Variants of a nanobody against the YdhG-like domain-containing protein from Blastococcus

The target was the YdhG-like domain-containing protein from Blastococcus, and the binder was a nanobody of 120 residues. The sequence used for the target may be one domain of the full protein. Residues are numbered sequentially along each chain as shown.

Target sequence: MSGPEPFPDEAVRGYVDALTPDGRALFDRFSALVLAEHPEATMTWAYAMPTFVVGERRLHVGVWKHGLSLYGWDADRSGGFCDRYPTLCGDRGTLKLPHREMARIPDEHLRDLVRATFAA

Starting nanobody sequence: QVQLQESGGGLVQPGGSLRLSCAASGLTISNLILSWYRQAPGKERELVATTDSLLGVTQYADSVKGRFTISRDNAKNTVSLQMNSLKPEDTAVYYCNLVDTSGRRPEQYWGQGTQVTVSS

Predicted structure:
């Protein structure tokens, strides 16, 4: 068995395989934090990007030249993230995380964000 | 009002080529995620190719790699799919898809589809 393939959707795998090394590192870091909080999470393809699914909740993850963007249906569920990093929180439901800012954000704050995003 | 118009479908022999085009009106494609999907009879719609205008993550389904090329023309506001070395299994309705991620949540737009038939 080759290395772990936690997200079998072909479109998701193709997207991830095409990422630059820097973009892949951001995606892998964020994905690992999602799976640490929600081992049951699956990933599908929606809106032309990888989409985490936990129950009825969806979080769309776009990897751009400048960093990671997160899109959800409920921007009010940030677990204090937008209070800590108000300039990173754009329109409600969108979080933009440049490479430089991601390097400064502790995993704990990202895990708080993930926990709040998928909370029932 | 956003509208997408596909063109360029038709009947072609195996080994032949077609170029699909998707003209967008009501929005500018330069910062959108551009994709082509296809749906063969009795099958689910599947991703064929996608390209991200902001950071060029371009991917192709394994079944079309090396034969199909997605491209954009921002001046004409069109996205295209060059399809070479066509096979009978490429027979499907092809759909243009645009995703706008500039707002608080992603929005997507679909064309009506253009038929591609590959038969001897």
């Amino acid at each position: 068995m080759s290395g772990p393939e936690p997200f079998p959707d072909e479109a998701v795998r193709g997207y991830v395989d095409a990422l630059t090394p820097d973009g892949r590192a951001l995606f892998d870091r964020f994905s690992a934090l999602v799976l640490a909080e929600h081992p049951e999470a699956t990933m599908t393809w929606a809106y032309a990007m990888p989409t985490f699914v936990v129950g009825e909740r969806r979080l769309h993850v776009g990897v751009w030249k400048h960093g990671l963007s997160l899109y959800g249906w409920d921007a009010d569920r940030s677990g204090g993230f937008c209070d800590r990093y108000p300039t990173l929180c754009g329109d409600r439901g969108t979080l933009k995380l440049p490479h430089r800012e991601m390097a400064r954000i502790p995993d704990e704050h990202l895990r708080d964000l993930v926990r709040a995003t998928f909370a029932a | 009002q956003v509208q997408l118009q596909e063109s360029g479908g038709g009947l072609v022999q195996p080994g032949g080529s077609l170029r699909l085009s998707c003209a967008a009106s009501g929005l500018t494609i330069s910062n959108l995620i551009l994709s082509w999907y296809r749906q063969a009879p009795g099958k689910e719609r599947e991703l064929v190719a996608t390209t991200d205008s902001l950071l060029g993550v371009t991917q192709y389904a394994d079944s079309v790699k090396g034969r199909f090329t997605i491209s954009r023309d921002n001046a004409k506001n069109t996205v295209s799919l060059q399809m070479n070395s066509l096979k009978p299994e490429d027979t499907a309705v092809y759909y243009c898809n645009l995703v706008d991620t500039s707002g608080r949540r992603p929005e997507q737009y679909w064309g009506q589809g253009t038929q591609v038939t590959v038969s001897s």

The modelled site combined helical residues (E10, A11, G14, Y15, A18), strand residues (W45, M49, H60, V63, W64, Y71) and loop residues (L19, Y47, A48, K65, G72, W73, R92, G93, T94). It was therefore largely aromatic and apolar, with exposed backbone in its glycine-containing loops and a few charges at its edges.

In the starting design, the binder's CDR1 residue I33 lay against target A48, while framework residues Y37 and L47 covered W45. CDR2 placed L54 and L55 on W64 and Q59 beside G14 and Y15. In CDR3, V99 met Y47 and A48, T101 met Y71, R104 met R92, and P106 sat among Y47, H60 and Y71. The binder's D62 lay close to the target's E10, which carries the same charge.

Each variant was compared with the best design so far, called the reference. Both the structures and the binding outcomes were computational estimates, drawn from predicted models and interface scores, and none has been measured.

The first variant carried V99→S/P106→V, both in CDR3, and its predicted binding was much weaker than that of the starting design. V99 had touched the target's Y47 and A48, and P106 its Y47, H60 and Y71. No reliable placement was predicted for the variant, so its new contacts could not be read. Serine is smaller and more polar than valine, which may have suited this apolar patch poorly, but the two mutations were not separated.

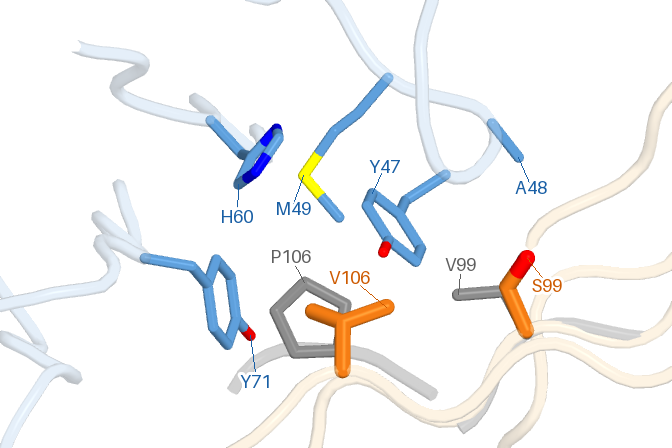
Close-up of V99→S/P106→V laid onto the earlier design's pose, with the old side chains in gray, the new ones in orange and target residues, including Y47, A48, H60 and Y71, in blue. The close-ups each come from a single predicted structure, whose polar contacts are dashed; a bond that most other predictions lack is treated as absent in the text.

L55→I, in CDR2, was predicted to be tolerated, with binding about equal to the reference, which remained the starting design. L55 had rested on the target's W64 and K65; I55 kept W64 and reached Y15 and V63. The two side chains are similarly sized and equally apolar, which probably explains the small effect.

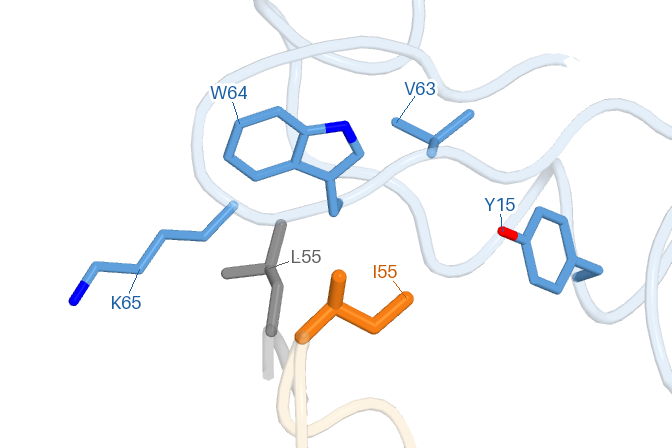
Close-up of L55→I with target residues Y15, V63, W64 and K65.

I33→F/R104→L joined a CDR1 mutation to one in CDR3, and the pair was predicted to be severely damaging. In the reference, I33 packed against the target's A48 and R104 against its R92. The model of the variant was too uncertain to show what replaced these contacts. The pair brought in a bulkier ring and removed a positive charge, and the result cannot be assigned to either change.

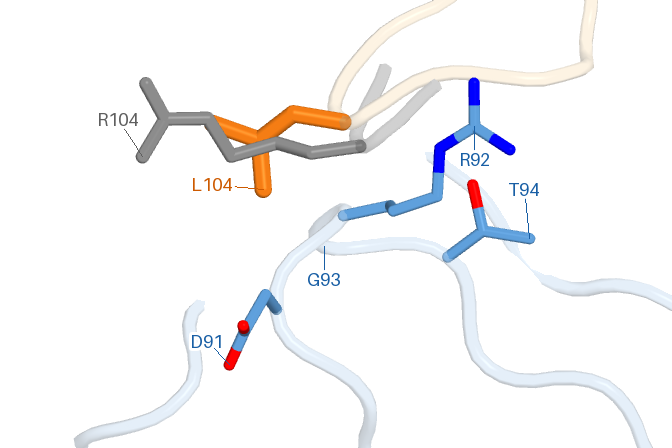
Close-up of R104→L with target residues D91, R92, G93 and T94.

With D52→N/R105→P, in CDR2 and CDR3, predicted binding was stronger, and the variant became the reference. D52 had no steady contact with the target and R105 only grazed G72; neither N52 nor P105 made a lasting contact. The pair replaced one negative and one positive side chain with uncharged ones, but the contacts at these positions do not explain the gain, nor show which mutation supplied it. Elsewhere in the new reference, L55 now touched Y15, V63 and W64, the side chain of Q59 hydrogen-bonded to the backbone of A11, and R104 formed a salt bridge with D91.

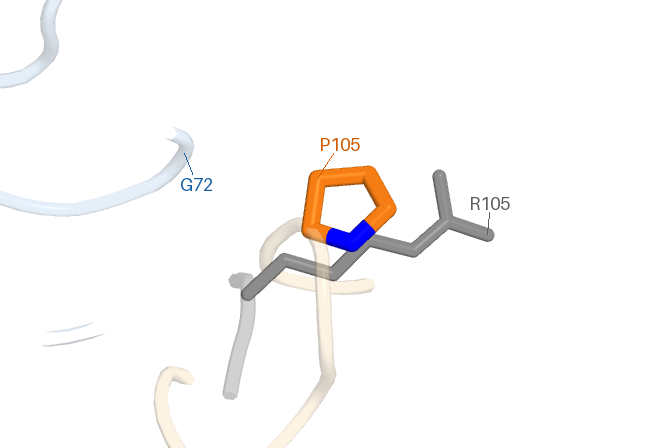
Close-up of R105→P with target residue G72.

I33→A was then made alone, and predicted binding was weaker. I33 had packed on the target's A48, whereas A33 made only marginal contact with it. The likely reason is size: alanine offers much less apolar surface.

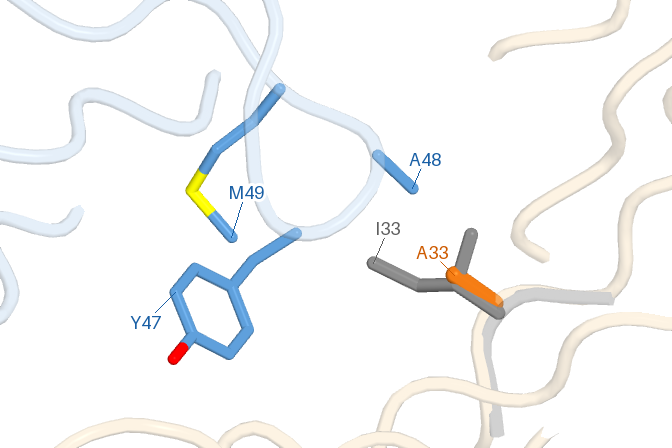
Close-up of I33→A with target residues Y47, A48 and M49.

Q59→R/V99→I changed CDR2 and CDR3 together, and predicted binding fell sharply. Q59 had packed on the target's G14 and Y15 and hydrogen-bonded to the backbone of A11, while V99 had covered Y47 and A48. The variant could not be placed with confidence. Arginine is longer than glutamine and charged, so it may have fitted poorly beside the helix, though the pair alone could not show this.

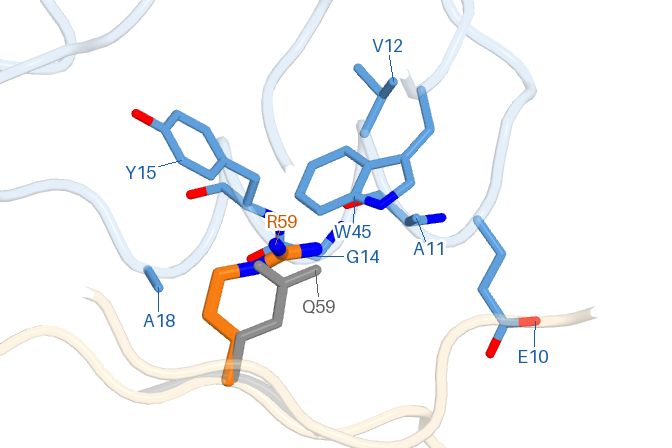
Close-up of Q59→R laid onto the earlier design's pose, with target residues including E10, A11, G14 and Y15.

For I33→Y/P105→V, in CDR1 and CDR3, the prediction was weaker binding. Y33 kept the target's A48 and added M49, and position 105 remained without a steady contact. However, L55 lost Y15 and Q59 lost G14. The larger tyrosine may have disturbed the neighbouring fit, but the valine at 105 could also have contributed.

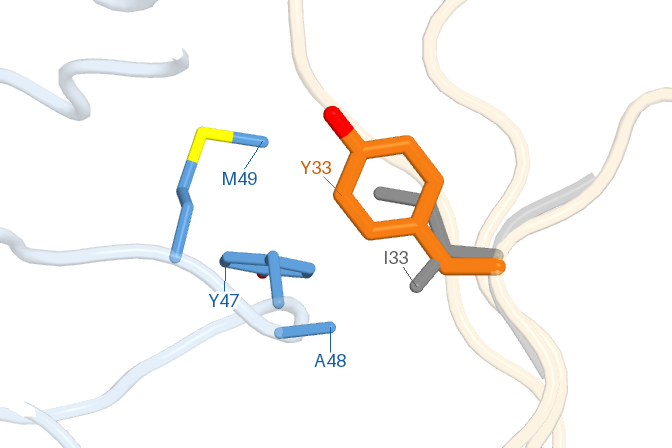
Close-up of I33→Y with target residues Y47, A48 and M49.

L55→F/R104→M, in CDR2 and CDR3, was predicted to be damaging. F55 kept the target's V63 and W64 but lost Y15. M104 moved onto G72 and G93, giving up D91, R92 and the salt bridge with D91, and Y37 no longer packed on W45. Methionine has no charge with which to replace that salt bridge, a plausible part of the loss, although the two mutations remained entangled.

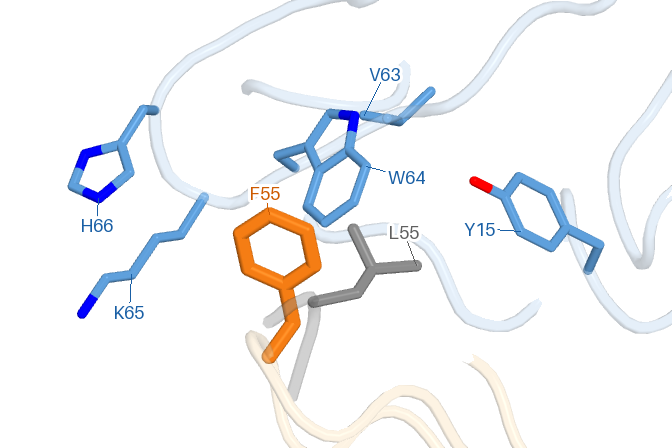
Close-up of L55→F with target residues including Y15, V63 and W64.

V99→I, tested alone in CDR3, gave weaker predicted binding. Both valine and isoleucine packed on the target's Y47 and A48, so the listed contacts do not account for the loss; the extra carbon may simply have been hard to accommodate. The fall was smaller than when Q59→R was also present, which suggests that the arginine added to the harm in that pair.

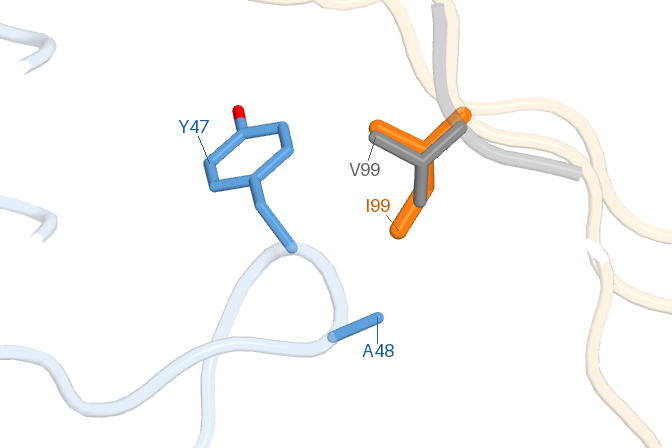
Close-up of V99→I with target residues Y47 and A48.

T101→F/R104→K, two CDR3 mutations, produced a large predicted loss of binding. T101 had packed on the target's Y71, and R104 had held D91 and R92. No trustworthy pose was obtained. Because lysine preserves the positive charge, the bulky phenylalanine is a reasonable suspect, but it was not tested separately.

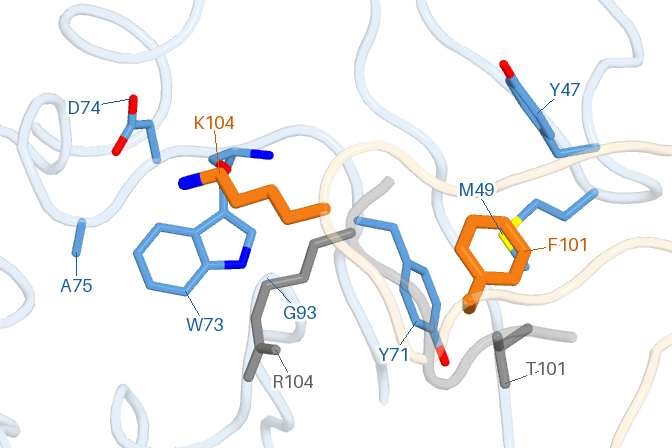
Close-up of T101→F/R104→K with target residues including Y47, Y71, W73 and G93.

V99→Y was predicted to be severely damaging on its own. The valine had fitted against the target's Y47 and A48, and the tyrosine variant had no dependable placement. Tyrosine is much larger and carries a polar hydroxyl, so crowding is the probable cause.

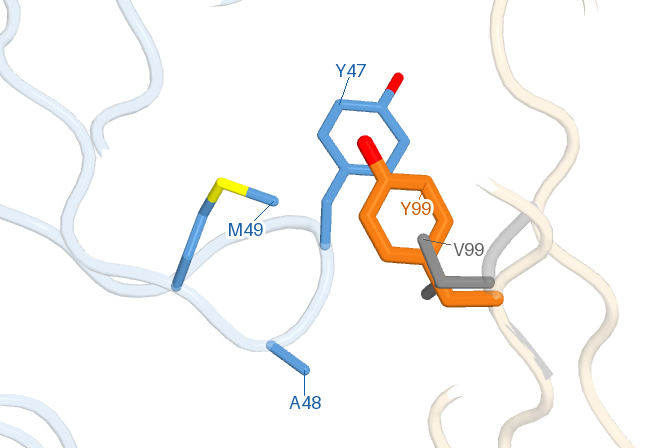
Close-up of V99→Y with target residues Y47, A48 and M49.

L55→M left predicted binding essentially unchanged. M55 retained the target's Y15 and W64 but not V63. N52 gained packing on W64, and D62 gained a salt bridge with R13. Methionine is apolar and close to leucine in size, consistent with a neutral exchange, and the additional contacts brought no predicted benefit.

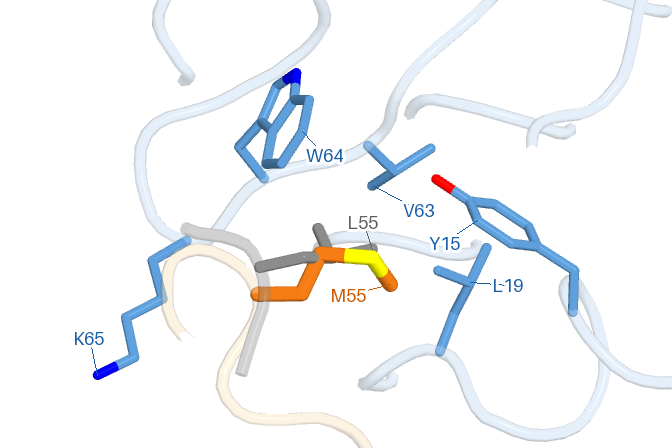
Close-up of L55→M with target residues including Y15, V63 and W64.

L55→I/P106→L, in CDR2 and CDR3, weakened predicted binding, and the binder shifted on the target. I55 touched Y15, M49, G62 and V63, while L106 exchanged Y71 for H60 and G72 and kept Y47. N52 gained a side-chain hydrogen bond to the backbone of Y47, and L54 packed on Y71. In return, I33 left A48 for Y47, and Y37 lost both its packing and its hydrogen bond at W45. Since L55→I alone had been tolerated in the starting design, the more flexible leucine at 106 may have been responsible, but this was not isolated.

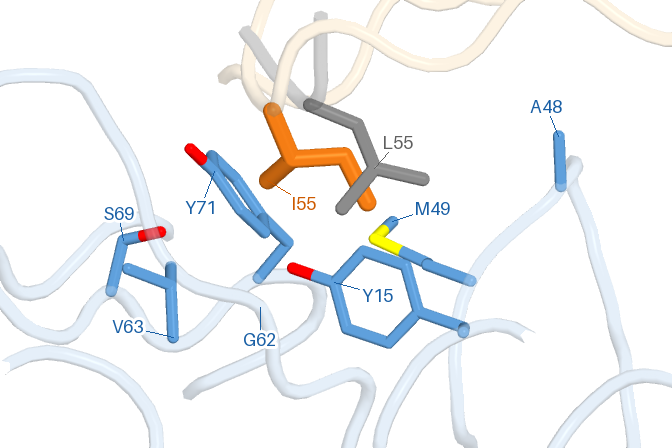
Close-up of L55→I, with the old binder laid onto the new pose and target residues including Y15, M49, G62 and V63.

T101→D/P105→L, both in CDR3, gave much weaker predicted binding. D101 still packed on the target's Y71 and added hydrogen bonds to it from both its backbone and its side chain, while L105 only brushed G72. These contacts do not explain the loss. A negative charge against an aromatic residue may have been costly, but the leucine cannot be excluded.

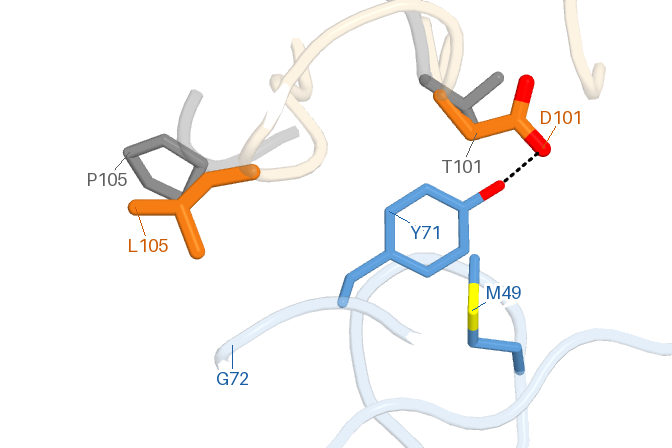
Close-up of T101→D/P105→L with target residues M49, Y71 and G72.

R104→N, a single CDR3 mutation, was predicted to be advantageous, and the variant became the reference. The arginine's contacts with the target's D91 and R92, including the salt bridge, were lost. N104 instead packed on Y71, G93 and T94, and its side chain hydrogen-bonded to the backbone of G72, W73 and G93. The backbone of T101 also gained a hydrogen bond to Y71. A short, uncharged amide probably suited this exposed backbone better than a long cation.

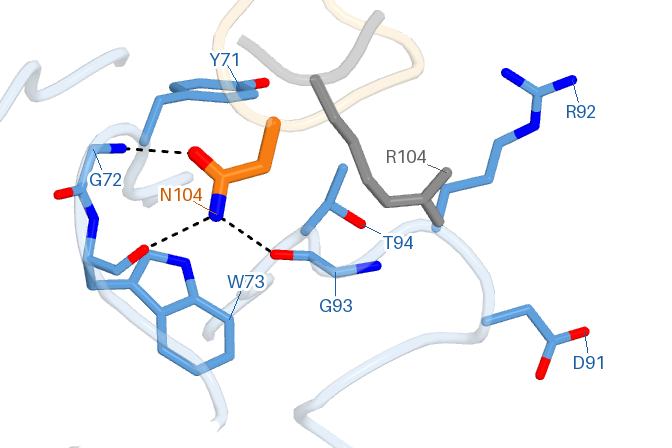
Close-up of R104→N with target residues including Y71, G72, W73, G93 and T94.

T28→S, in CDR1, had no appreciable effect on predicted binding. Neither side chain made a steady contact with the target, and both are small and carry a hydroxyl, so a neutral result was unsurprising.

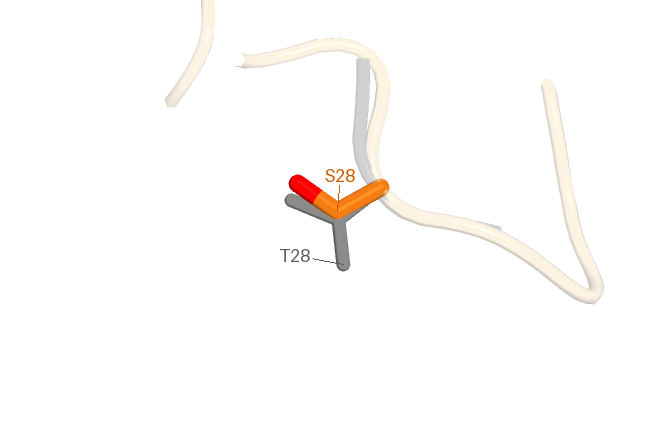
Close-up of T28→S, with no target residue close enough to be drawn.

I33→Y/S102→Q, in CDR1 and CDR3, was predicted to weaken binding. Y33 packed on the target's A48, as I33 had, and position 102 still only skimmed R92 and T94. The contacts therefore offer no clear reason. The bulk and polarity of tyrosine may have been unfavourable at 33, as its earlier pairing with P105→V also allowed, but each test included a second mutation.

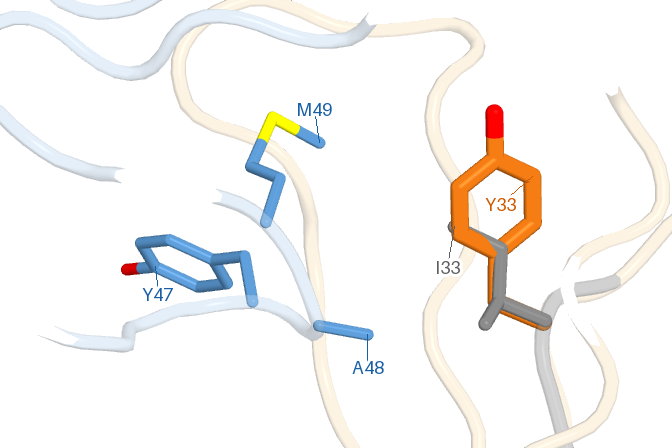
Close-up of I33→Y with target residues Y47, A48 and M49.

N104→T gave weaker predicted binding than the reference. The asparagine had packed on the target's Y71, G93 and T94 and hydrogen-bonded to the backbone of G72, W73 and G93. T104 kept only G93, through packing and one such hydrogen bond, and the backbone hydrogen bond from T101 to Y71 disappeared. Threonine's single hydroxyl probably could not replace the amide's bonding capacity.

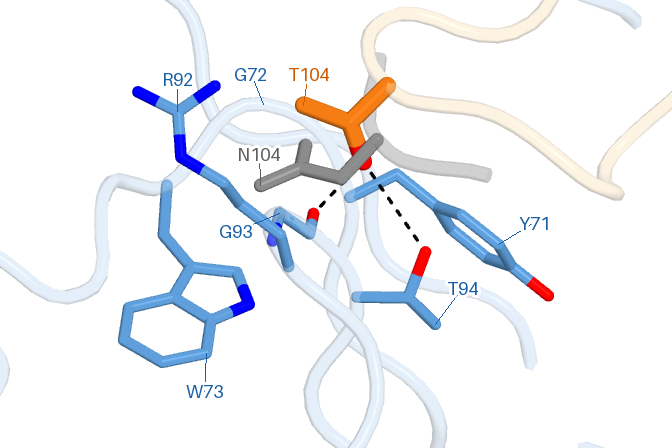
Close-up of N104→T with target residues including Y71, G72, W73, G93 and T94.

P106→V, made alone, was predicted to be severely damaging. P106 had packed on the target's Y47 and Y71, and the variant could not be placed reliably. Valine is also apolar, so lost polarity cannot be the reason; proline's rigidity may matter here. The result also shows that this mutation could have accounted for much of the loss when it was first paired with V99→S.

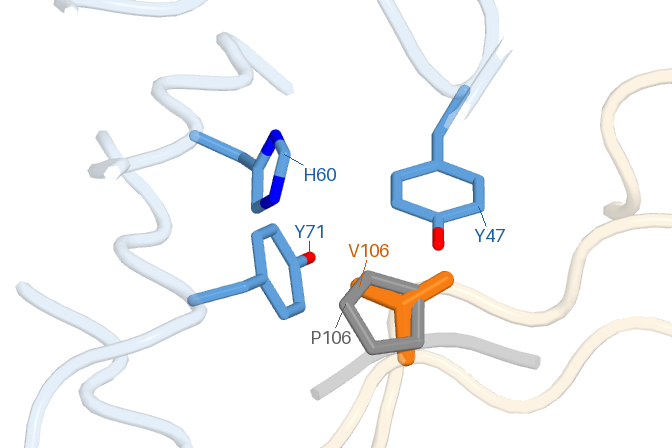
Close-up of P106→V with target residues Y47, H60 and Y71.

The best design overall was therefore the one carrying D52→N, R105→P and R104→N, and its predicted binding was far stronger than that of the starting design.

Final nanobody sequence: QVQLQESGGGLVQPGGSLRLSCAASGLTISNLILSWYRQAPGKERELVATTNSLLGVTQYADSVKGRFTISRDNAKNTVSLQMNSLKPEDTAVYYCNLVDTSGNPPEQYWGQGTQVTVSS

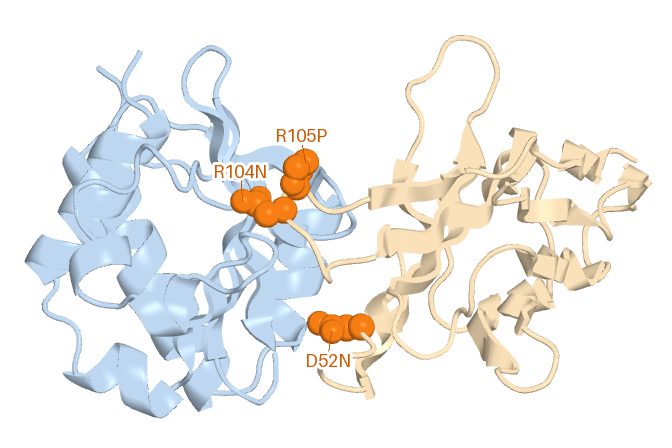
The whole final complex, with the target in pale blue, the binder in pale orange and the side chains that differ from the start as orange spheres.

Taken together, the predictions favor a binder that lays compact apolar side chains on the target's aromatic patch and offers hydrogen bonds to its loop backbone. At position 33, isoleucine suited A48: alanine was too small, and the aromatic replacements did poorly, though always alongside another mutation. At 99, valine was preferred, and even isoleucine cost predicted affinity. Proline at 106 should be kept, since valine alone was severely damaging. Position 55, facing W64, was more forgiving, accepting leucine, isoleucine or methionine, while phenylalanine remains unresolved. The clearest lesson came from position 104, where asparagine, bonded to the backbone of G72, W73 and G93, outperformed both arginine and threonine. Q59 is best retained beside the helix, and T101 beside Y71, although replacements there were tested only in pairs. N52 and P105 are worth keeping together, their separate contributions being unknown. The binder's E46 and D62 still lie near the like-charged E10, a possible weakness that no variant tested directly.